The target is a peptidase M15A C-terminal domain-containing protein from a hydrothermal vent metagenome.

Target sequence: MSLIFFKMDEFVCGCGCGRNEIDPGFVAILDKIRTTYYDRPLVVTSGYRCPEWDKKVGGKGNHPTGSAVDMLVSKGTNMYDFTQACFAMGIPRVIVYRDKPHIHIDTVADKPKGVFVL

Starting nanobody, numbered sequentially along the chain: QVQLVESGGGLVQPGGSLRLSCAASGSTSGGYERGWYRQAPGKQRELVAHIFYGGNGLYADSVKGRFTISRDNAKNTVYLQMNSLKPEDTAVYYCNEGEVYLEDDELLPDSTNQSWGQGTQVTVSS

Co-folded model of the target and the binder:
Amino acid sequence: MSLIFFKMDEFVCGCGCGRNEIDPGFVAILDKIRTTYYDRPLVVTSGYRCPEWDKKVGGKGNHPTGSAVDMLVSKGTNMYDFTQACFAMGIPRVIVYRDKPHIHIDTVADKPKGVFVL
Amino acid sequence: QVQLVESGGGLVQPGGSLRLSCAASGSTSGGYERGWYRQAPGKQRELVAHIFYGGNGLYADSVKGRFTISRDNAKNTVYLQMNSLKPEDTAVYYCNEGEVYLEDDELLPDSTNQSWGQGTQVTVSS
């Protein structure tokens, strides 16, 4: 898979364990969003998380699947355009945070489709 | 609450290397993100590098390929490895803990939720 904007090492677990089980198909979707639908900088704030790190940071098991990412996207117009791009690529789940500068998106199986606010 | 202590600064010749350390003490409740900023005389403090909660690092264009930010969670310490140093890298380097946000394609610290160290001087001179 030839990626234009994202490198696989951007998704390494933040605990320092060196693990990176991000799904390459998911990264390809992210790269397509960046190249085709949302031609603006996208910064990964969290990618793959090992189960231990995910639990420690209060995660709910999404990031250990390799099918979830948190990205730095400013609220307002950029977030509107980014979520529109996500829907165009079939991303089923978006979490917006009232008090955080990032947005969560995922394609994790067997979870409800929606836009959730936390 | 959190105390940040920078170390590793000094005088170095052009082309040399330094490794800055930023140790955190005290409980950083959810202390997630750290950054390195620098301020040269008469200039605004500028972002040099930032490490996000997930471990991804981001760099100012002027330091890409030369500087590397890294984190040791067991020691609650963040590092800045500075290679191929140039005279224009001369500044006081500050470690911080806090989130950044993207505004008009620029990364800016959140001014209300930041903790800063006292700084360490880096001087690149022959």

All the structures and binding outcomes here are computed, and none has been measured.

The binder's Phe52, in CDR2, packs against the target's Val43, Thr45 and Leu72. Could you check whether p.Phe52Ser gives the target a stronger partner? No, a far weaker one is predicted. The mutant has no reliable pose, probably because little serine leaves this largely hydrophobic patch uncovered.

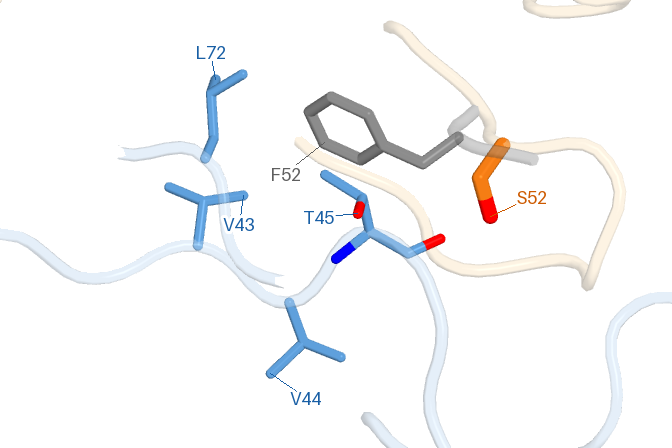
The p.Phe52Ser mutant overlaid on the parent's pose near the target's Val43, Thr45 and Leu72, with the old side chain gray, the new one orange and target residues blue. Throughout, dashed lines are the polar contacts of just the one model drawn; the text goes by what most predictions agree on, which may be fewer bonds.

Is it true that p.Phe52Trp, on that same patch, would leave binding unaffected? No, predicted binding drops sharply, again without a dependable pose. Tryptophan is aromatic too, but its larger ring system may not fit.

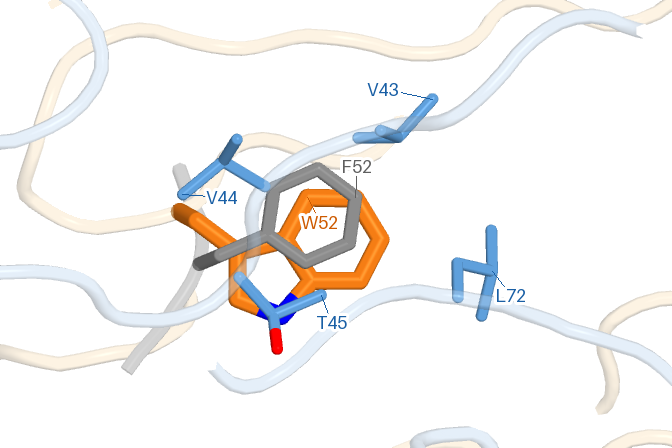
The p.Phe52Trp mutation with the target's Val43, Thr45 and Leu72.

The binder's Gly54, also in CDR2, forms backbone hydrogen bonds with the target's Gly14 and Thr45. Would you keep p.Gly54Arg or drop it? Drop it; modelled binding suffers and the pose is uncertain. Backbones this close probably leave little room for a long side chain.

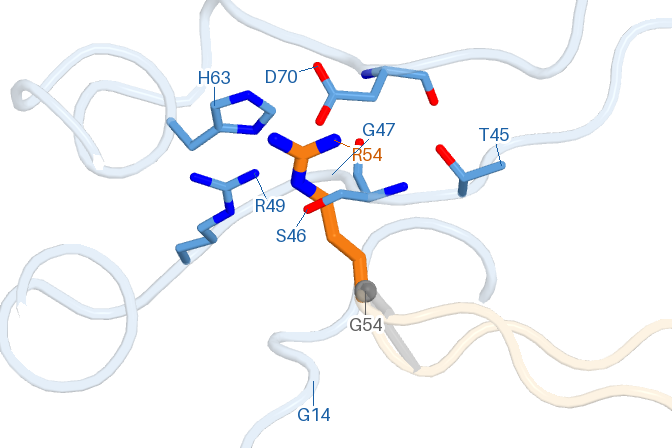
The p.Gly54Arg mutant overlaid on the parent's pose near the target's Gly14, Thr45 and Ser46.

The binder's Tyr32, in CDR1, has no stable contact, and its Gly55, in CDR2, grazes the target's Gly14 and Thr45. Does p.Tyr32Val with p.Gly55Asn make a stronger partner? No, a weaker one is predicted, with no trustworthy pose. The CDR2 turn may need glycine's flexibility, but either mutation could be responsible.

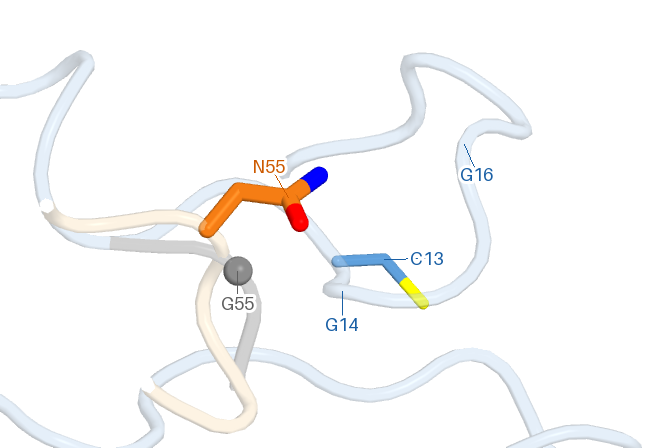
The p.Gly55Asn mutation with the target's Cys13, Gly14 and Gly16.

The binder's Tyr53, in CDR2, brushes the target's Gly14, Thr45 and Trp53, while its Asp110, in CDR3, makes no lasting contact. Would p.Tyr53Ser with p.Asp110Tyr leave binding unaffected? No, predicted binding rises, and this mutant becomes the parent sequence. Ser53 hydrogen-bonds to the target's Thr45 backbone. Tyr110 lies against the target's Asp99, Lys100 and Pro101 and bonds to the Lys100 backbone.

Elsewhere, the binder's Asn56 gains a hydrogen bond to the target's Glu10 backbone, while its Gly54 loses the bond to Gly14 and its Asp105 leaves the target's Pro41. The new contacts plausibly outweigh those losses, though this mutant cannot divide the credit between its mutations.

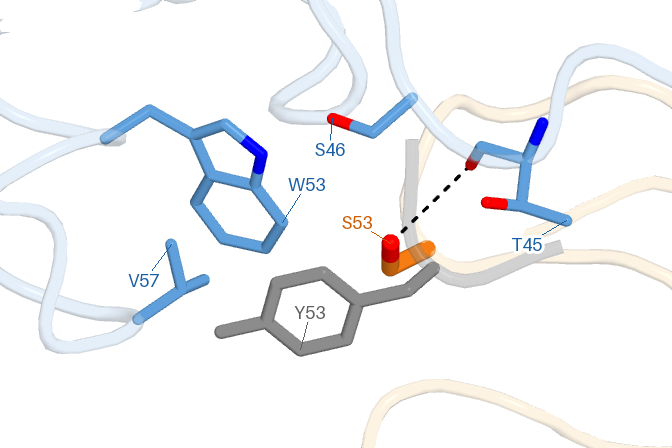
The p.Tyr53Ser mutation with the target's Thr45, Ser46, Trp53 and Val57.

The binder's Glu106, in CDR3, has no regular contact with the target. Would you keep p.Glu106Arg or drop it? Keep it; computed binding improves, and the parent sequence now carries it. Arg106 makes no regular contact either, so contacts do not explain the gain.

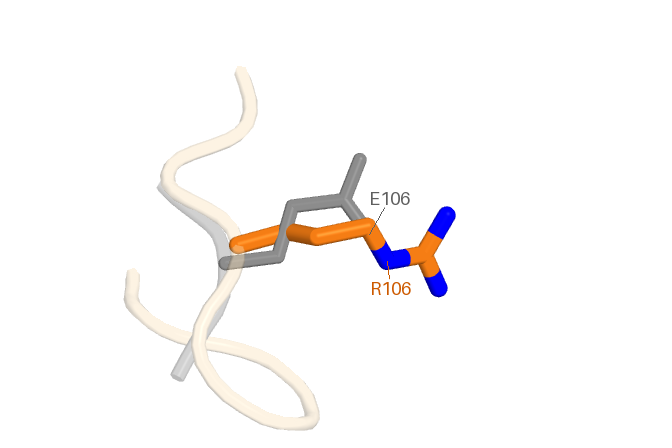
The p.Glu106Arg mutation, with no target residue near enough to draw.

The binder's Phe52 still covers the target's Val43, Thr45 and Leu72, and its Leu102, in CDR3, lightly touches Leu72 and Ser74. Can you tell whether p.Phe52Met with p.Leu102Ile gives a stronger partner? It gives a much weaker one in the prediction, with no convincing pose. Flexible methionine may be a poor substitute for a flat ring, although Ile102 could share the blame.

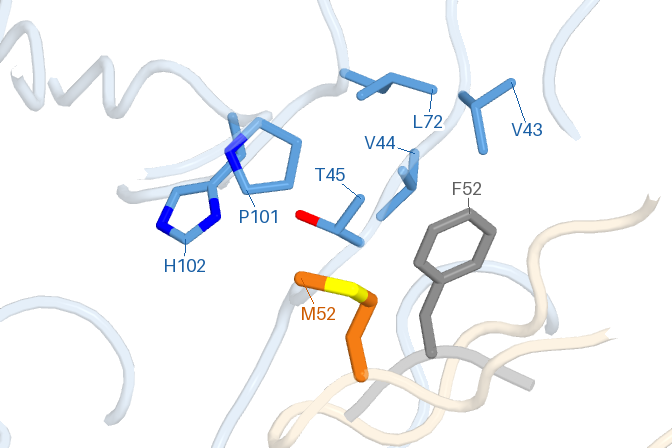
The p.Phe52Met mutation with the target's Val43, Thr45, Leu72 and Pro101.

In CDR3, the binder's Glu99 now rests on the target's Pro101, and its Tyr110 holds the target's Asp99 to Pro101 loop. Is binding indifferent to p.Glu99Gln with p.Tyr110Glu? No, it is predicted to drop. Gln99 keeps the Pro101 contact, whereas Glu110 only grazes that proline and loses the backbone bond. The missing ring is the likelier cause.

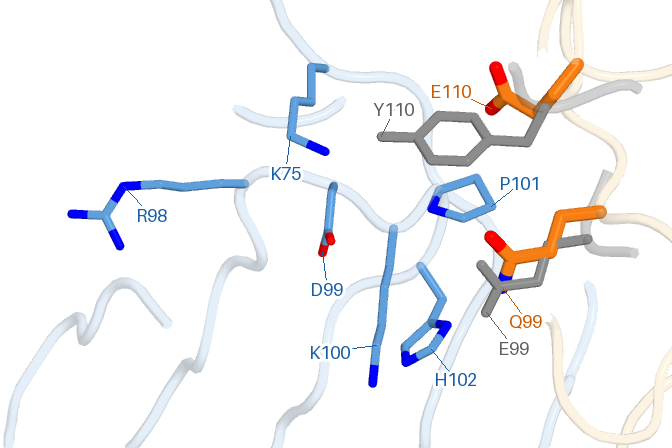
The p.Glu99Gln and p.Tyr110Glu mutations with the target's Asp99, Lys100 and Pro101.

The binder's Val100, in CDR3, just reaches the target's Leu72 and Pro101, near the patch under the binder's Phe52. Would you keep p.Phe52Ser with p.Val100Ile? Drop it; predicted binding suffers badly. Ser52 touches the target's Thr45 and bonds to its backbone, and Ile100 packs on Leu72. The binder's Ser53 trades its Thr45 bond for a backbone hydrogen bond to the target's Trp53, and the binder's Asn73 loses its bond to Gly14. The new contacts apparently cannot replace the phenyl ring.

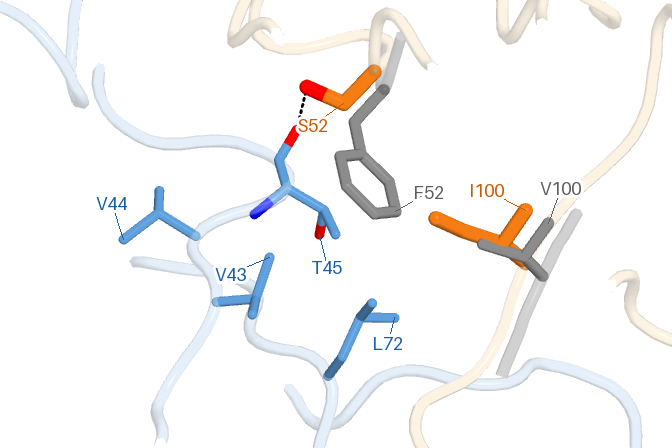
The p.Phe52Ser and p.Val100Ile mutant with the target's Val43, Thr45 and Leu72.

The binder's Gly31, in CDR1, has no persistent contact. Could you check whether p.Gly31Gln makes a stronger partner? No, the prediction is for a roughly equivalent one, so the parent sequence stands. Gln31 finds no steady contact either and presumably faces solvent.

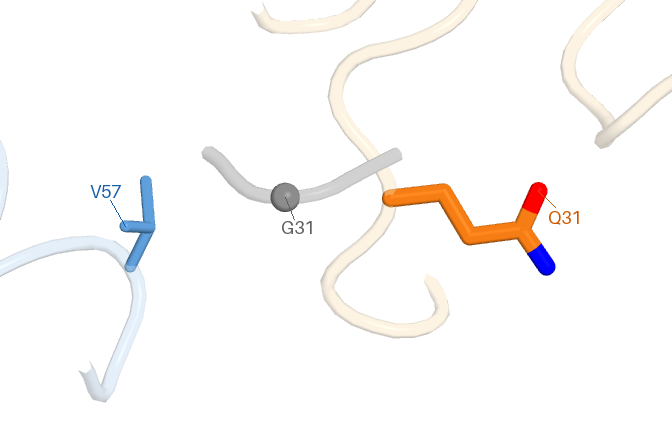
The p.Gly31Gln mutation with the target's Val57.

The binder's Tyr110 packs along the target's Asp99, Lys100 and Pro101 and bonds to the Lys100 backbone. Is it true that p.Tyr110His would leave binding unaffected? No, modelled binding falls. His110 still touches Asp99 and Pro101 but loses both the packing and the hydrogen bond at Lys100. A smaller ring seems unable to span this loop.

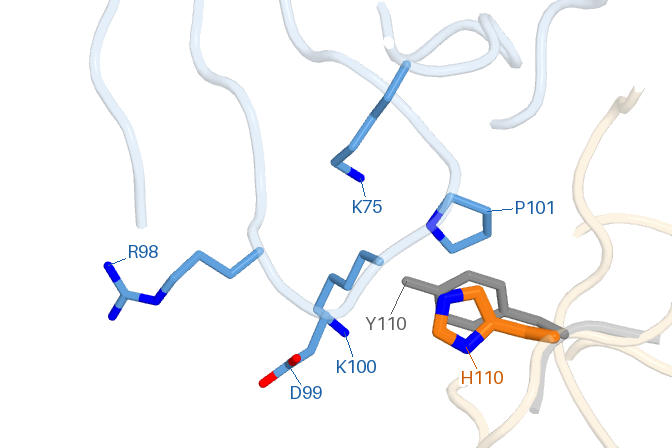
The p.Tyr110His mutation with the target's Asp99, Lys100 and Pro101.

The binder's Ser53 bonds to the target's Thr45 backbone, and its Tyr110 covers the Asp99 to Pro101 loop. Would you keep p.Ser53Ile with p.Tyr110Glu? Drop it; binding is predicted to suffer. Ile53 packs on the target's Ser46 and Val57 but has no hydroxyl to offer Thr45, while Glu110 retains only Pro101. Either loss could matter.

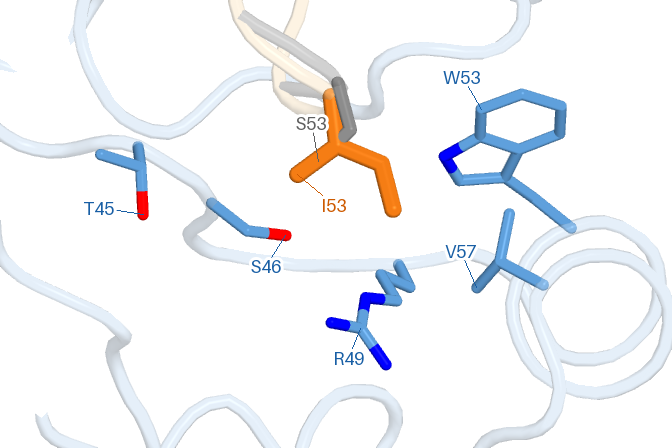
The p.Ser53Ile mutation with the target's Thr45, Ser46 and Val57.

With the binder's Gly31 making no steady contact and its Tyr110 on that same loop, does p.Gly31Phe with p.Tyr110Asp give a stronger partner? No, a far weaker one is expected. Phe31 reaches the target's Val57, but Asp110 scarcely meets Pro101. A short acid probably covers the loop poorly and may be repelled by the target's Asp99, though Phe31 could also contribute.

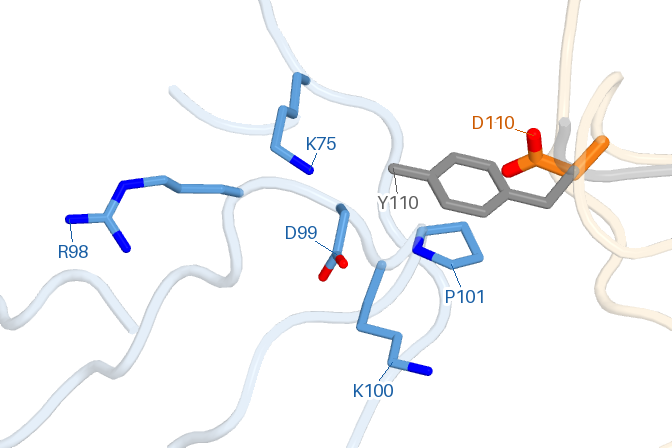
The p.Tyr110Asp mutation with the target's Asp99, Lys100 and Pro101.

The binder's Glu99 formed a salt bridge with the target's Lys100 in the starting design, but in the parent sequence it only packs on Pro101. Would p.Glu99Tyr leave binding unaffected? No, predicted binding rises, and this becomes the parent sequence. Tyr99 packs on both Lys100 and Pro101, probably because a broad ring suits the hydrocarbon parts of lysine and proline.

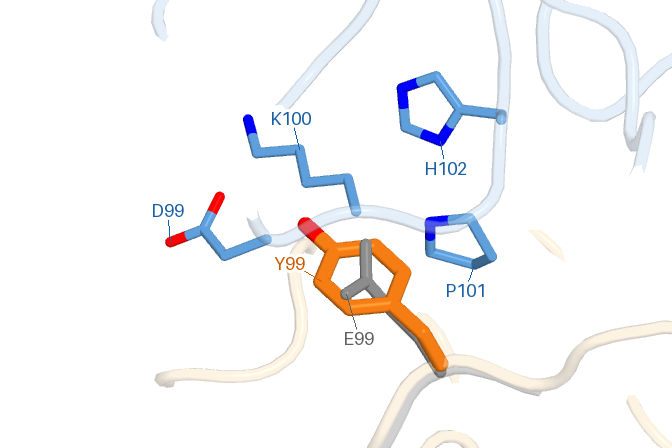
The p.Glu99Tyr mutation with the target's Asp99, Lys100, Pro101 and His102.

The binder's Leu108, in CDR3, has no settled contact. Would you keep p.Leu108Arg or drop it? Either way; computed binding hardly shifts, and the parent sequence stays. Arg108 does not engage the target, and a new hydrogen bond from the binder's Tyr110 to the target's Lys75 brings no evident benefit.

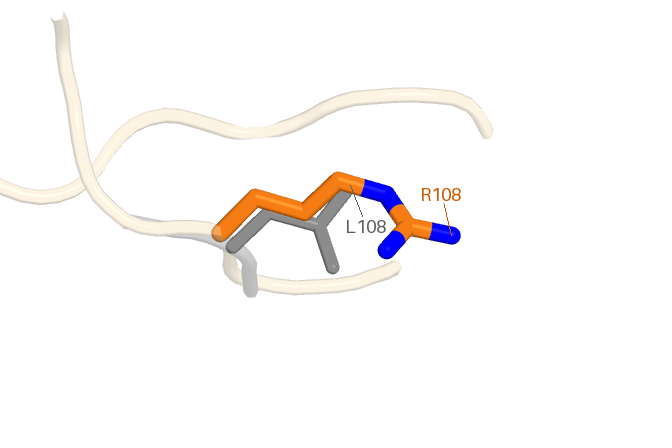
The p.Leu108Arg mutation, with no target residue near enough to draw.

The best design overall carries p.Tyr53Ser, p.Glu99Tyr, p.Glu106Arg and p.Asp110Tyr. It is predicted to bind far better than the starting nanobody, with a confidently modelled interface.

Final sequence: QVQLVESGGGLVQPGGSLRLSCAASGSTSGGYERGWYRQAPGKQRELVAHIFSGGNGLYADSVKGRFTISRDNAKNTVYLQMNSLKPEDTAVYYCNEGYVYLEDDRLLPYSTNQSWGQGTQVTVSS

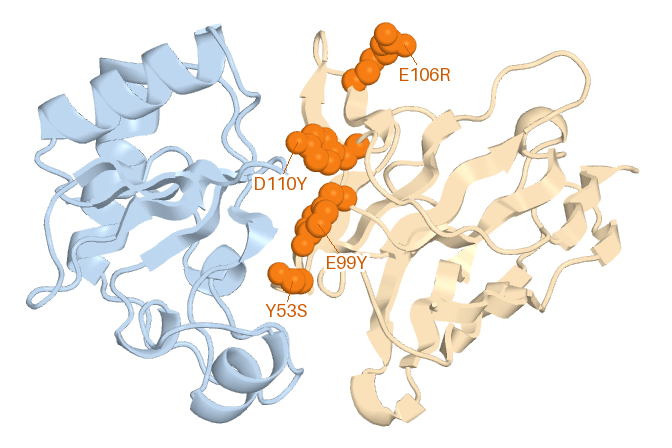
The final complex, with the target pale blue, the binder pale orange and the side chains that differ from the start as orange spheres.

So what does this target want from a binder? The predictions favor phenylalanine at binder position 52 over the target's Val43, Thr45 and Leu72, flanked by the binder's Leu58 and Leu102. They favor a compact CDR2 that bonds to the target's backbone, with Ser53 and Gly54 meeting Thr45, and Asn56 meeting Glu10 and Val44. The binder's framework residues Arg71 and Asn73 add bonds to the target's Gly14 and Cys15 loop, and its Tyr32 ends up against the target's Trp53, Lys56 and Val57, though none of these is tested alone.

In CDR3, the predictions favor tyrosines at binder positions 99 and 110 against the target's Asp99 to Pro101 loop and, for unexplained reasons, arginine over glutamate at 106. They argue against replacing the binder's Phe52, crowding its position 54, or putting histidine or an acid at its position 110.